A Minibinder Against a Halobacterial Ester Cyclase

A methionine on a loop, with a glycine as its neighbour, marks the site considered here on an ester cyclase from Halobacteria. The binder is a helical protein of 72 residues. All structures and binding outcomes are computational estimates, and none has been measured.

Target sequence: MQASVVGTNVTEEREPMAATEETNKQLVRRSNDEIWGDGNLDIIEGYVADDYVEHNAASPQTIHGPEGYKENVQIVRSAFPDLEVTTEDVIAEDDKVVTRYTLRGTHEGELMGIEPTGKTIEVQGISIGRFEDETVVEGWSVIDMMSMMQQLGIVETPG

Starting binder: SFPAEAYEGMMIAYYAKKKGDIRSLREALRELREILREARREGDRALISIIEALIRGAERSLERAIEEERRR

Predicted structure:
């Protein structure tokens, strides 16, 4: 079986896989800019699948659906009202997009039970998103929590 | 151990403070203190520091909840 937008290859798909990968990368860049950077929560319903699941390697709890995604965005943005997200690398293969990013902000609100410290952070994270039909359906994320806690002055730096 | 126990502590504190009632906050403090005892037994300095910060925040929230109850 084959499909092609021009010939007769891969006829069941409207676009080749490379074009789909490019579309998925642009969706991640838009998410980082508009949702995380600008706080535009309205587009989450069209971007995040109803049955979306996001895993964090250190946590037994998973984020579920657009509402869980929104809550996570709100937690982070309320803790760091000046949050800036820099997309460092975006790599796509098949239905997955890997993103390396940097978060910057000032700890002015509560962060997961930690009262504001007034300190700034600059930490990196990596996420993987799995896409179906321009919608993210599954995610995996890690952030450098030790570095964050050290920068907030909660955990002592080595030396 | 860090980071799994740090995330556990954060979730305990977050949901208790979100509910904001005296019972939930007291329950969270019991759980956080248990994690703290284990962290101290293991000598996990980073985890100790994080859990202590969570306890301080939960204690302040509990104090506020008690004061609000007294004013009703």
């Amino acid at each position: 079986m084959q499909a092609s937008v021009v010939g007769t290859n891969v006829t069941e798909e409207r676009e080749p896989m490379a074009a789909t990968e490019e579309t998925n990368k642009q969706l991640v860049r838009r998410s980082n800019d508009e949702i995380w950077g600008d706080g535009n929560l309205d587009i989450i319903e069209g971007y995040v699948a109803d049955d979306y699941v996001e895993h964090n390697a250190a946590s037994p709890q998973t984020i579920h659906g657009p509402e869980g995604y929104k809550e996570n965005v709100q937690i982070v943005r309320s803790a760091f009202p000046d949050l800036e997200v820099t997309t460092e690398d975006v790599i796509a293969e098949d239905d997955k997009v890997v993103t390396r990013y940097t978060l910057r902000g000032t700890h002015e609100g509560e962060l997961m039970g930690i009262e504001p410290t007034g300190k700034t952070i600059e930490v990196q994270g990596i996420s993987i998103g799995r896409f179906e039909d321009e919608t993210v359906v599954e995610g995996w994320s890690v952030i450098d929590m030790m570095s964050m806690m050290q920068q907030l002055g909660i955990v002592e730096t080595p030396g | 151990s860090f980071p799994a126990e740090a995330y556990e502590g954060m979730m305990i504190a977050y949901y208790a403070k979100k509910k904001g009632d005296i019972r939930s906050l007291r329950e969270a403090l019991r759980e956080l203190r248990e994690i703290l005892r284990e962290a101290r037994r293991e000598g996990d300095r980073a985890l100790i520091s994080i859990i202590e910060a969570l306890i301080r925040g939960a204690e302040r929230s509990l104090e506020r909840a008690i004061e609000e109850e007294r004013r009703r």

That methionine, the target's Met112, initially meets the binder's first helix, while the third helix lies against target Met146 and Val155. Each trial mutates the binder and is compared with the parent sequence, the best design up to that point.

1. According to the prediction, tyrosine in place of Met10 and proline in place of Ile50 make the binder far worse at holding the target. Both original residues touch target Met149, and the variant has no reliable placement. Proline may disrupt the third helix, or tyrosine may crowd the interface.

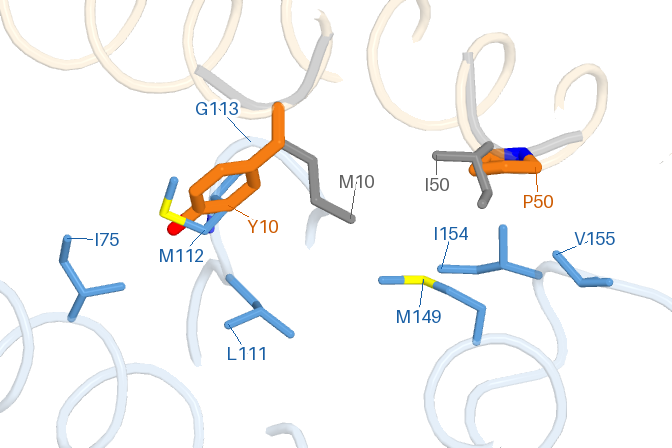
Tyrosine in place of Met10 and proline in place of Ile50, overlaid on the parent's pose, with old side chains gray, new ones orange and target residues, including Met112, Met149 and Val155, blue. Each close-up shows one of several predicted models, with close polar atoms joined by dashes; some don't hold up in repeat predictions, and the text doesn't count them.

2. The variant with methionine in place of Ala4, asparagine in place of Ala13, isoleucine in place of Ala46 and histidine in place of Gly57 is predicted to bind far less tightly than the parent sequence. Ala46 rests against target Met146 and Val155, while the others only graze the target. Every mutation adds bulk, so crowding is plausible, but no dependable complex emerges.

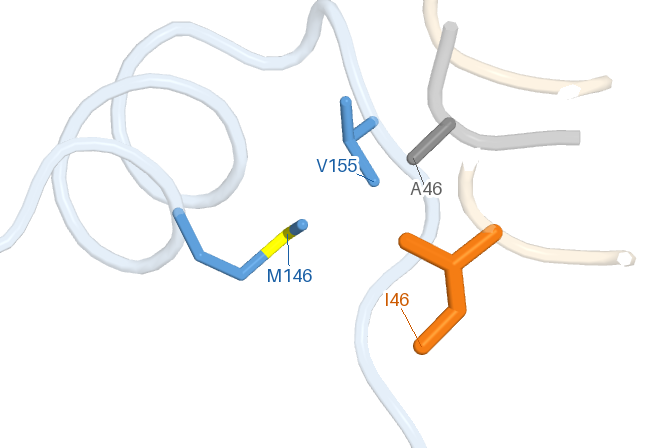
Isoleucine in place of Ala46, beside target Met146 and Val155.

3. With tyrosine in place of Ala4 and isoleucine in place of Met10, predicted binding falls steeply. Ala4 brushes target Ala58, and Met10 lies among target Met112, Met145 and Met149. Branched isoleucine may fit there less readily than flexible methionine, though the binding mode is uncertain and tyrosine could be responsible.

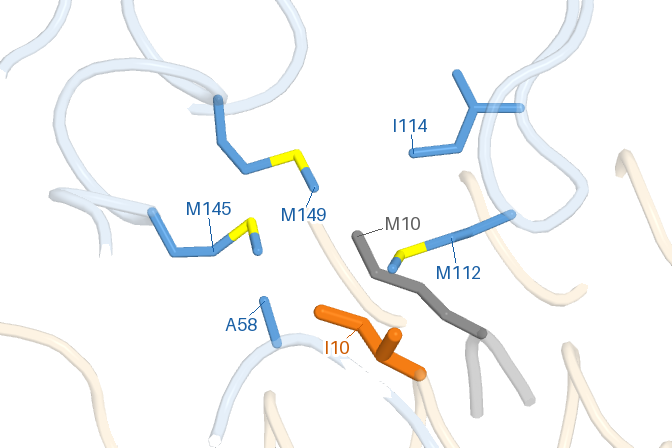
Isoleucine in place of Met10, with target Met112, Met145 and Met149.

4. If lysine is introduced in place of Pro3, binding is expected to weaken greatly. Proline, in the loop before the first helix, rests on target Ala58, whereas the variant cannot be placed with confidence. A compact, rigid ring probably holds this loop in a way that a long, charged chain cannot.

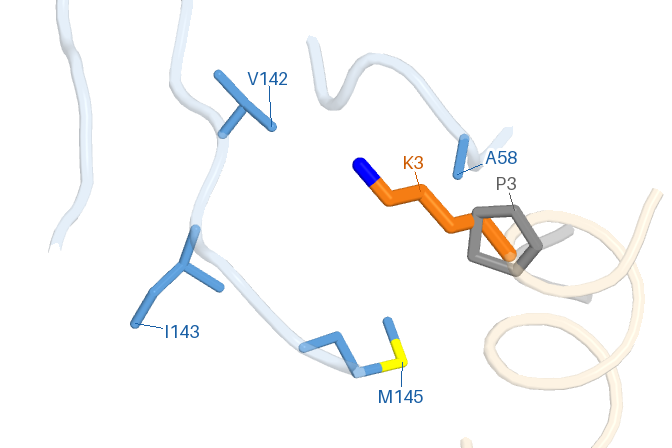
Lysine in place of Pro3, near target Ala58, Ile143 and Met145.

5. Tryptophan in place of Tyr7, isoleucine in place of Met11, leucine in place of Arg45 and phenylalanine in place of Ala46 make the binder's predicted hold far worse. Leucine cannot keep Arg45's salt bridge to target Glu156, and the new rings may be too large. Without a trustworthy structure, the cause remains open.

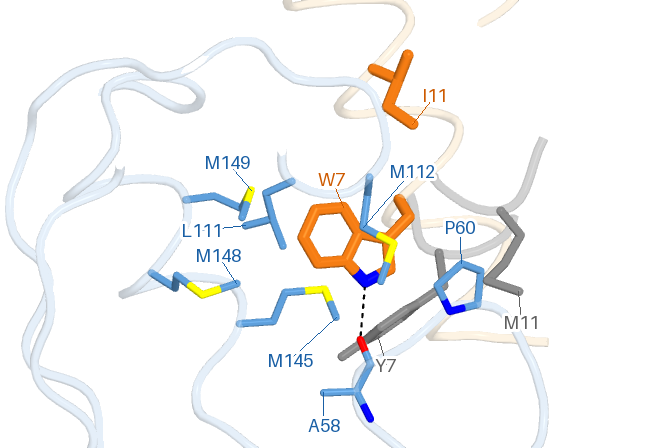
Tryptophan in place of Tyr7 and isoleucine in place of Met11, near target Ala58, Met112 and Met145.

6. The variant with histidine in place of Arg64 is predicted to bind about as tightly as the parent sequence, which is retained. This third-helix arginine only skims target Glu115, and histidine makes no lasting contact, so little appears to be lost.

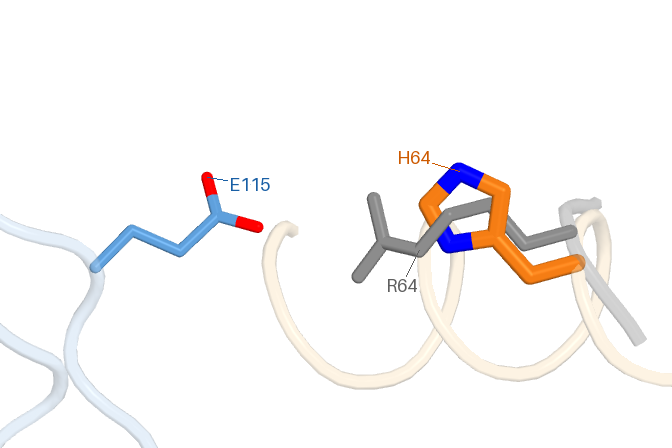
Histidine in place of Arg64, near target Glu115.

7. With phenylalanine in place of Tyr7, predicted binding stays level, and the mutation is not kept. Tyrosine contacts target Ala58, Ser59 and Met145; phenylalanine keeps only Ser59, and binder Met10 also leaves Met145. The hydroxyl seems dispensable, although the contacts do not explain why these losses cost so little.

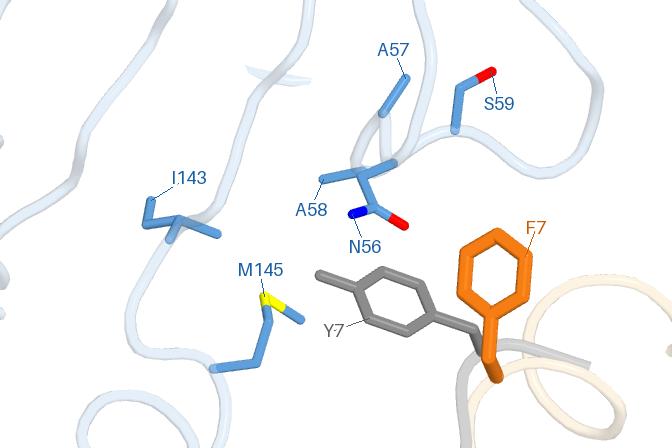
Phenylalanine in place of Tyr7, with target Ala58, Ser59 and Met145.

8. If the binder takes leucine in place of Phe2, histidine in place of both Tyr7 and Ala46, and tyrosine in place of Ser49, binding is expected to weaken sharply. The original residues cover target Met145, Met146 and Val155. No convincing complex forms in the model, perhaps partly because polar histidines suit this nonpolar surface poorly.

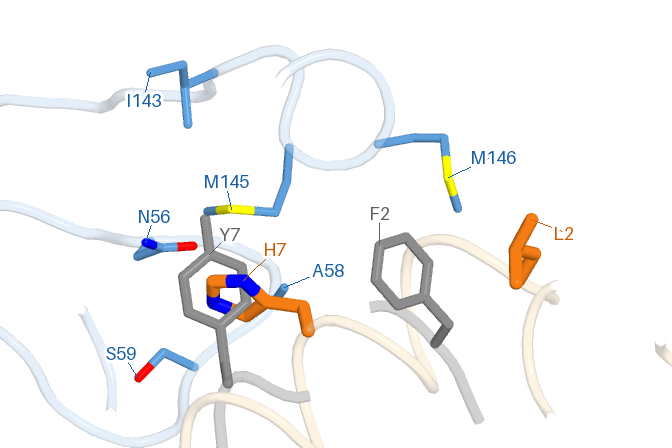
Histidine in place of Tyr7 and leucine in place of Phe2, near target Ala58, Met145 and Met146.

9. According to the prediction, valine in place of Ala46 makes the binder better at holding the target, and it enters the parent sequence. Both residues touch target Met146 and Val155, but valine's two extra methyl groups may fill this hydrophobic space more fully. The gain comes although binder Ser49 leaves target Val155 and binder Ile50 leaves target Met149.

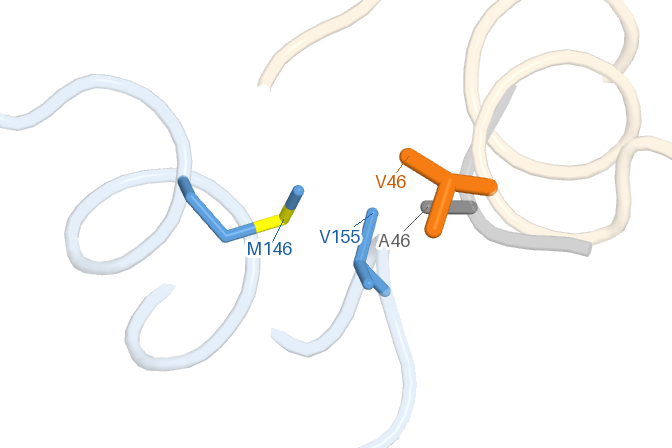
Valine in place of Ala46, beside target Met146 and Val155.

10. The variant with asparagine in place of Phe2, valine in place of Tyr7, leucine in place of Met11 and methionine in place of Ala53 is predicted to bind far less tightly. Its position on the target is unresolved. Losing both aromatic rings at target Met145 may matter, as may enlarging Ala53, which already abuts target Ile154.

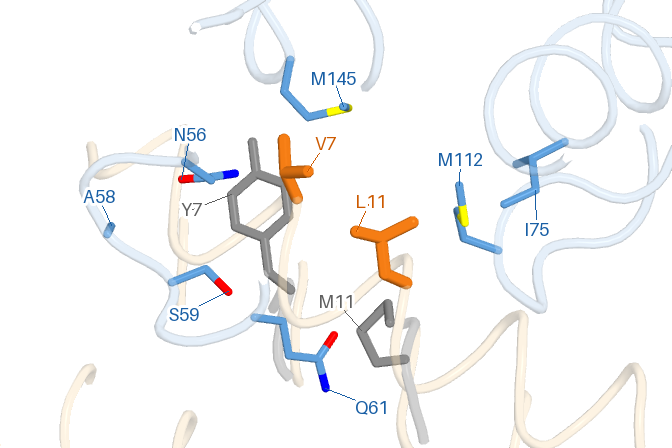
Valine in place of Tyr7 and leucine in place of Met11, near target Ser59, Gln61 and Met145.

11. With lysine in place of Arg60, computed binding shows no clear shift, and the parent sequence stands. Arginine forms a salt bridge from the third helix to target Glu115, while lysine finds no stable partner. The bridge seems to contribute little, perhaps because water competes for both charges.

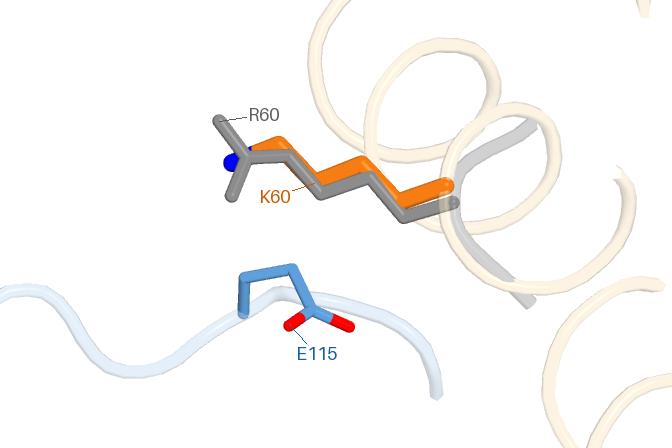
Lysine in place of Arg60, near target Glu115.

12. If glutamine is introduced in place of Met11 and valine in place of Ile50, binding is expected to improve, and both are carried forward. Met11 only grazes target Gln61 and Met112, whereas glutamine hydrogen-bonds to target Ser59 and rests on Pro60, suggesting that an amide suits this loop. Valine eases away from target Val155, which binder Ser49 regains, and binder Tyr7 loses Ser59. Neither mutation can be credited alone.

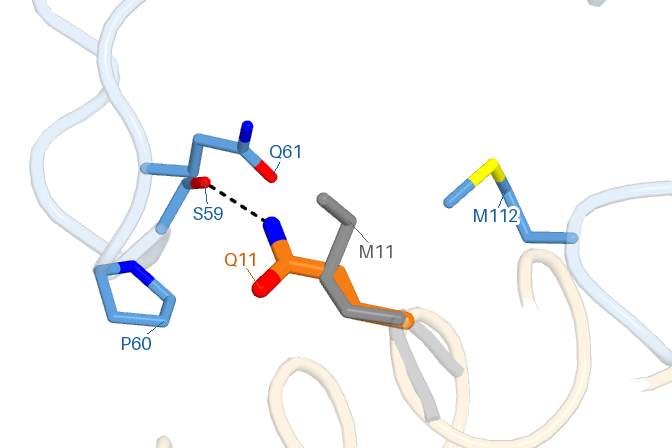
Glutamine in place of Met11, with target Ser59, Pro60 and Gln61.

13. Alanine in place of Ser49 makes the binder's predicted hold no better or worse, so serine stays. Either residue lies against target Val155, which suggests that this nonpolar contact has no need of the hydroxyl.

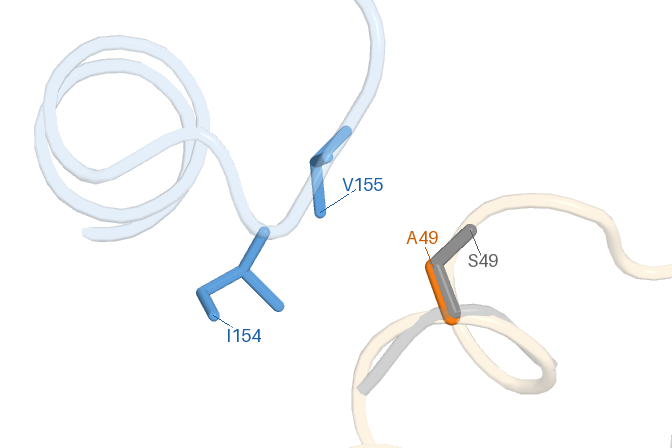
Alanine in place of Ser49, beside target Ile154 and Val155.

14. The variant with methionine in place of Phe2, valine in place of Met10, asparagine in place of Lys17 and glutamate in place of Val46 is predicted to bind much less tightly. It has no credible bound arrangement. The mutations alter two residues facing the target's methionines, remove a salt bridge to target Glu110 and put charge where valine meets target Met146 and Val155; any could contribute.

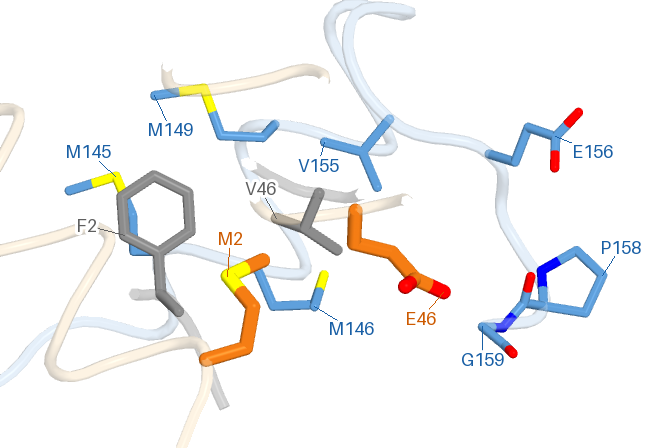
Methionine in place of Phe2 and glutamate in place of Val46, near target Met145, Met146 and Val155.

15. With arginine in place of Glu8, isoleucine in place of Leu54, serine in place of Ala58 and lysine in place of Arg60, predicted binding rises, and all four join the parent sequence. Position 8 has no persistent contact before or after. Ile54 keeps target Ile114 but loses Gly113, which the new serine brushes. Lys60 touches target Glu115 without arginine's salt bridge, and binder Tyr14 gains packing against target Glu71. These small shifts offer no clear explanation.

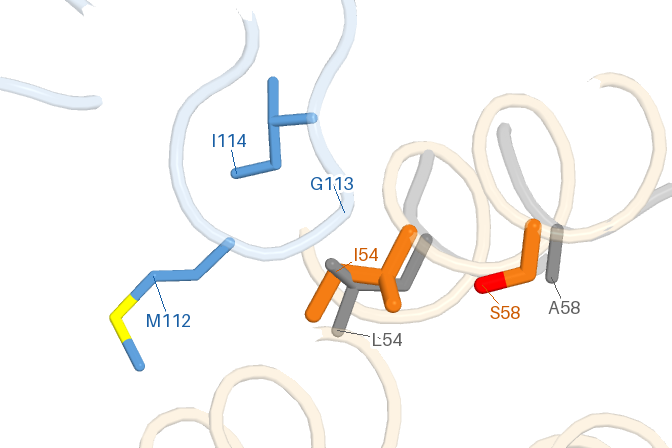
Isoleucine in place of Leu54 and serine in place of Ala58, with target Met112, Gly113 and Ile114.

16. If valine is introduced in place of Ala13 and glycine in place of Ser49, binding is expected to weaken, so neither is kept. Valine presses more closely on target Met112 and Gly113, but glycine gives up target Val155. Binder Phe2 and Met10 lose target Met149, though Val50 gains it. Valine may displace the first helix, or glycine may loosen the third.

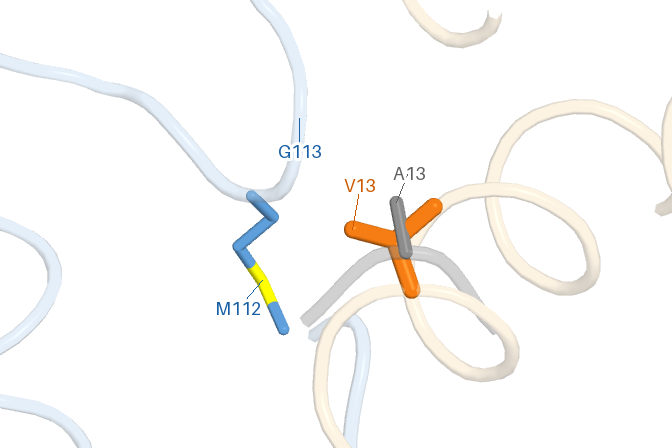
Valine in place of Ala13, beside target Met112 and Gly113.

17. According to the prediction, valine in place of Ile22 and alanine in place of Val46 leave the binder's hold about the same, and the parent sequence stands. Position 22, in the second helix, stays off the interface, and alanine still touches target Met146 and Val155. Binder Tyr7 gains a hydrogen bond to target Asn56, while binder Tyr15 loses one to target Gln61. Valine's earlier advantage may therefore depend on the surrounding sequence.

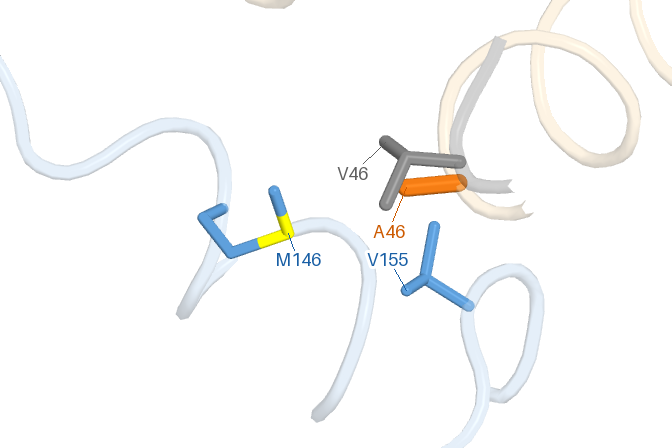
Alanine in place of Val46, beside target Met146 and Val155.

18. The variant with phenylalanine in place of Gly57 is predicted to bind far less tightly. Glycine lies just within reach of target Gly113 and Glu115, and the variant cannot be positioned reliably. The third helix probably passes too close to this loop to admit a ring.

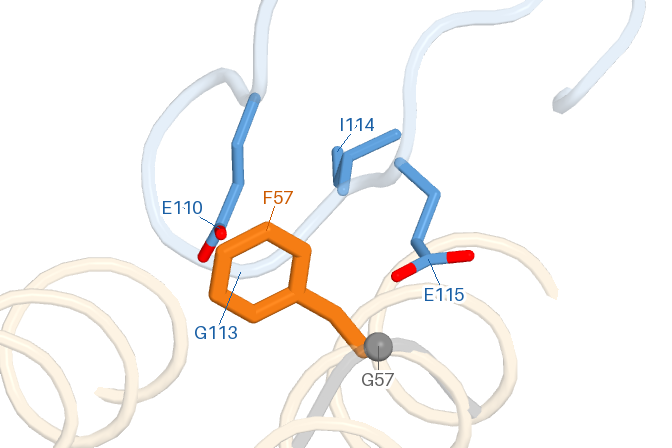
Phenylalanine in place of Gly57, overlaid on the parent's pose near target Gly113, Ile114 and Glu115.

The best design is that of trial 15, which also carries the mutations of trials 9 and 12. Its interface is modelled with confidence, and its predicted binding is far better than that of the starting binder.

Final binder: SFPAEAYRGMQIAYYAKKKGDIRSLREALRELREILREARREGDRVLISVIEAIIRGSEKSLERAIEEERRR

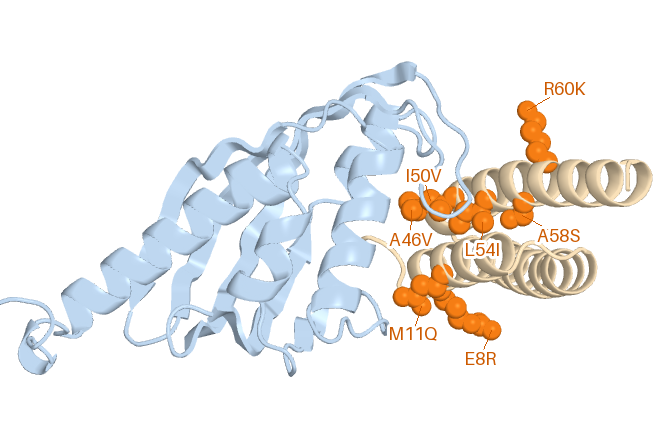
The final complex, with the target pale blue, the binder pale orange and side chains that differ from the start as orange spheres.

The predictions favor hydrophobic cover for the target's Met112, Met145, Met146 and Met149, supplied by binder Phe2, Met10, Tyr14 and either tyrosine or phenylalanine at position 7. Along the third helix they favor compact residues facing target Ile154 and Val155: valine or, in some settings, alanine at 46, serine or alanine at 49, and alanine at 53. Binder Ile54 covers target Ile114.

Polar contacts complete the favored interface. Binder Gln11 and Tyr15 meet target Pro60 and Gln61, binder Tyr14 and Lys18 engage target Glu71, and binder Lys17 pairs with target Glu110, although none is tested alone. A salt bridge from position 60 to target Glu115 appears optional.

The predictions most directly disfavor lysine in place of Pro3 and phenylalanine in place of Gly57. Less certainly, because the mutations come in groups, they disfavor replacing Phe2 or Met10, placing bulk or charge at position 46, and introducing proline at 50 or glycine at 49.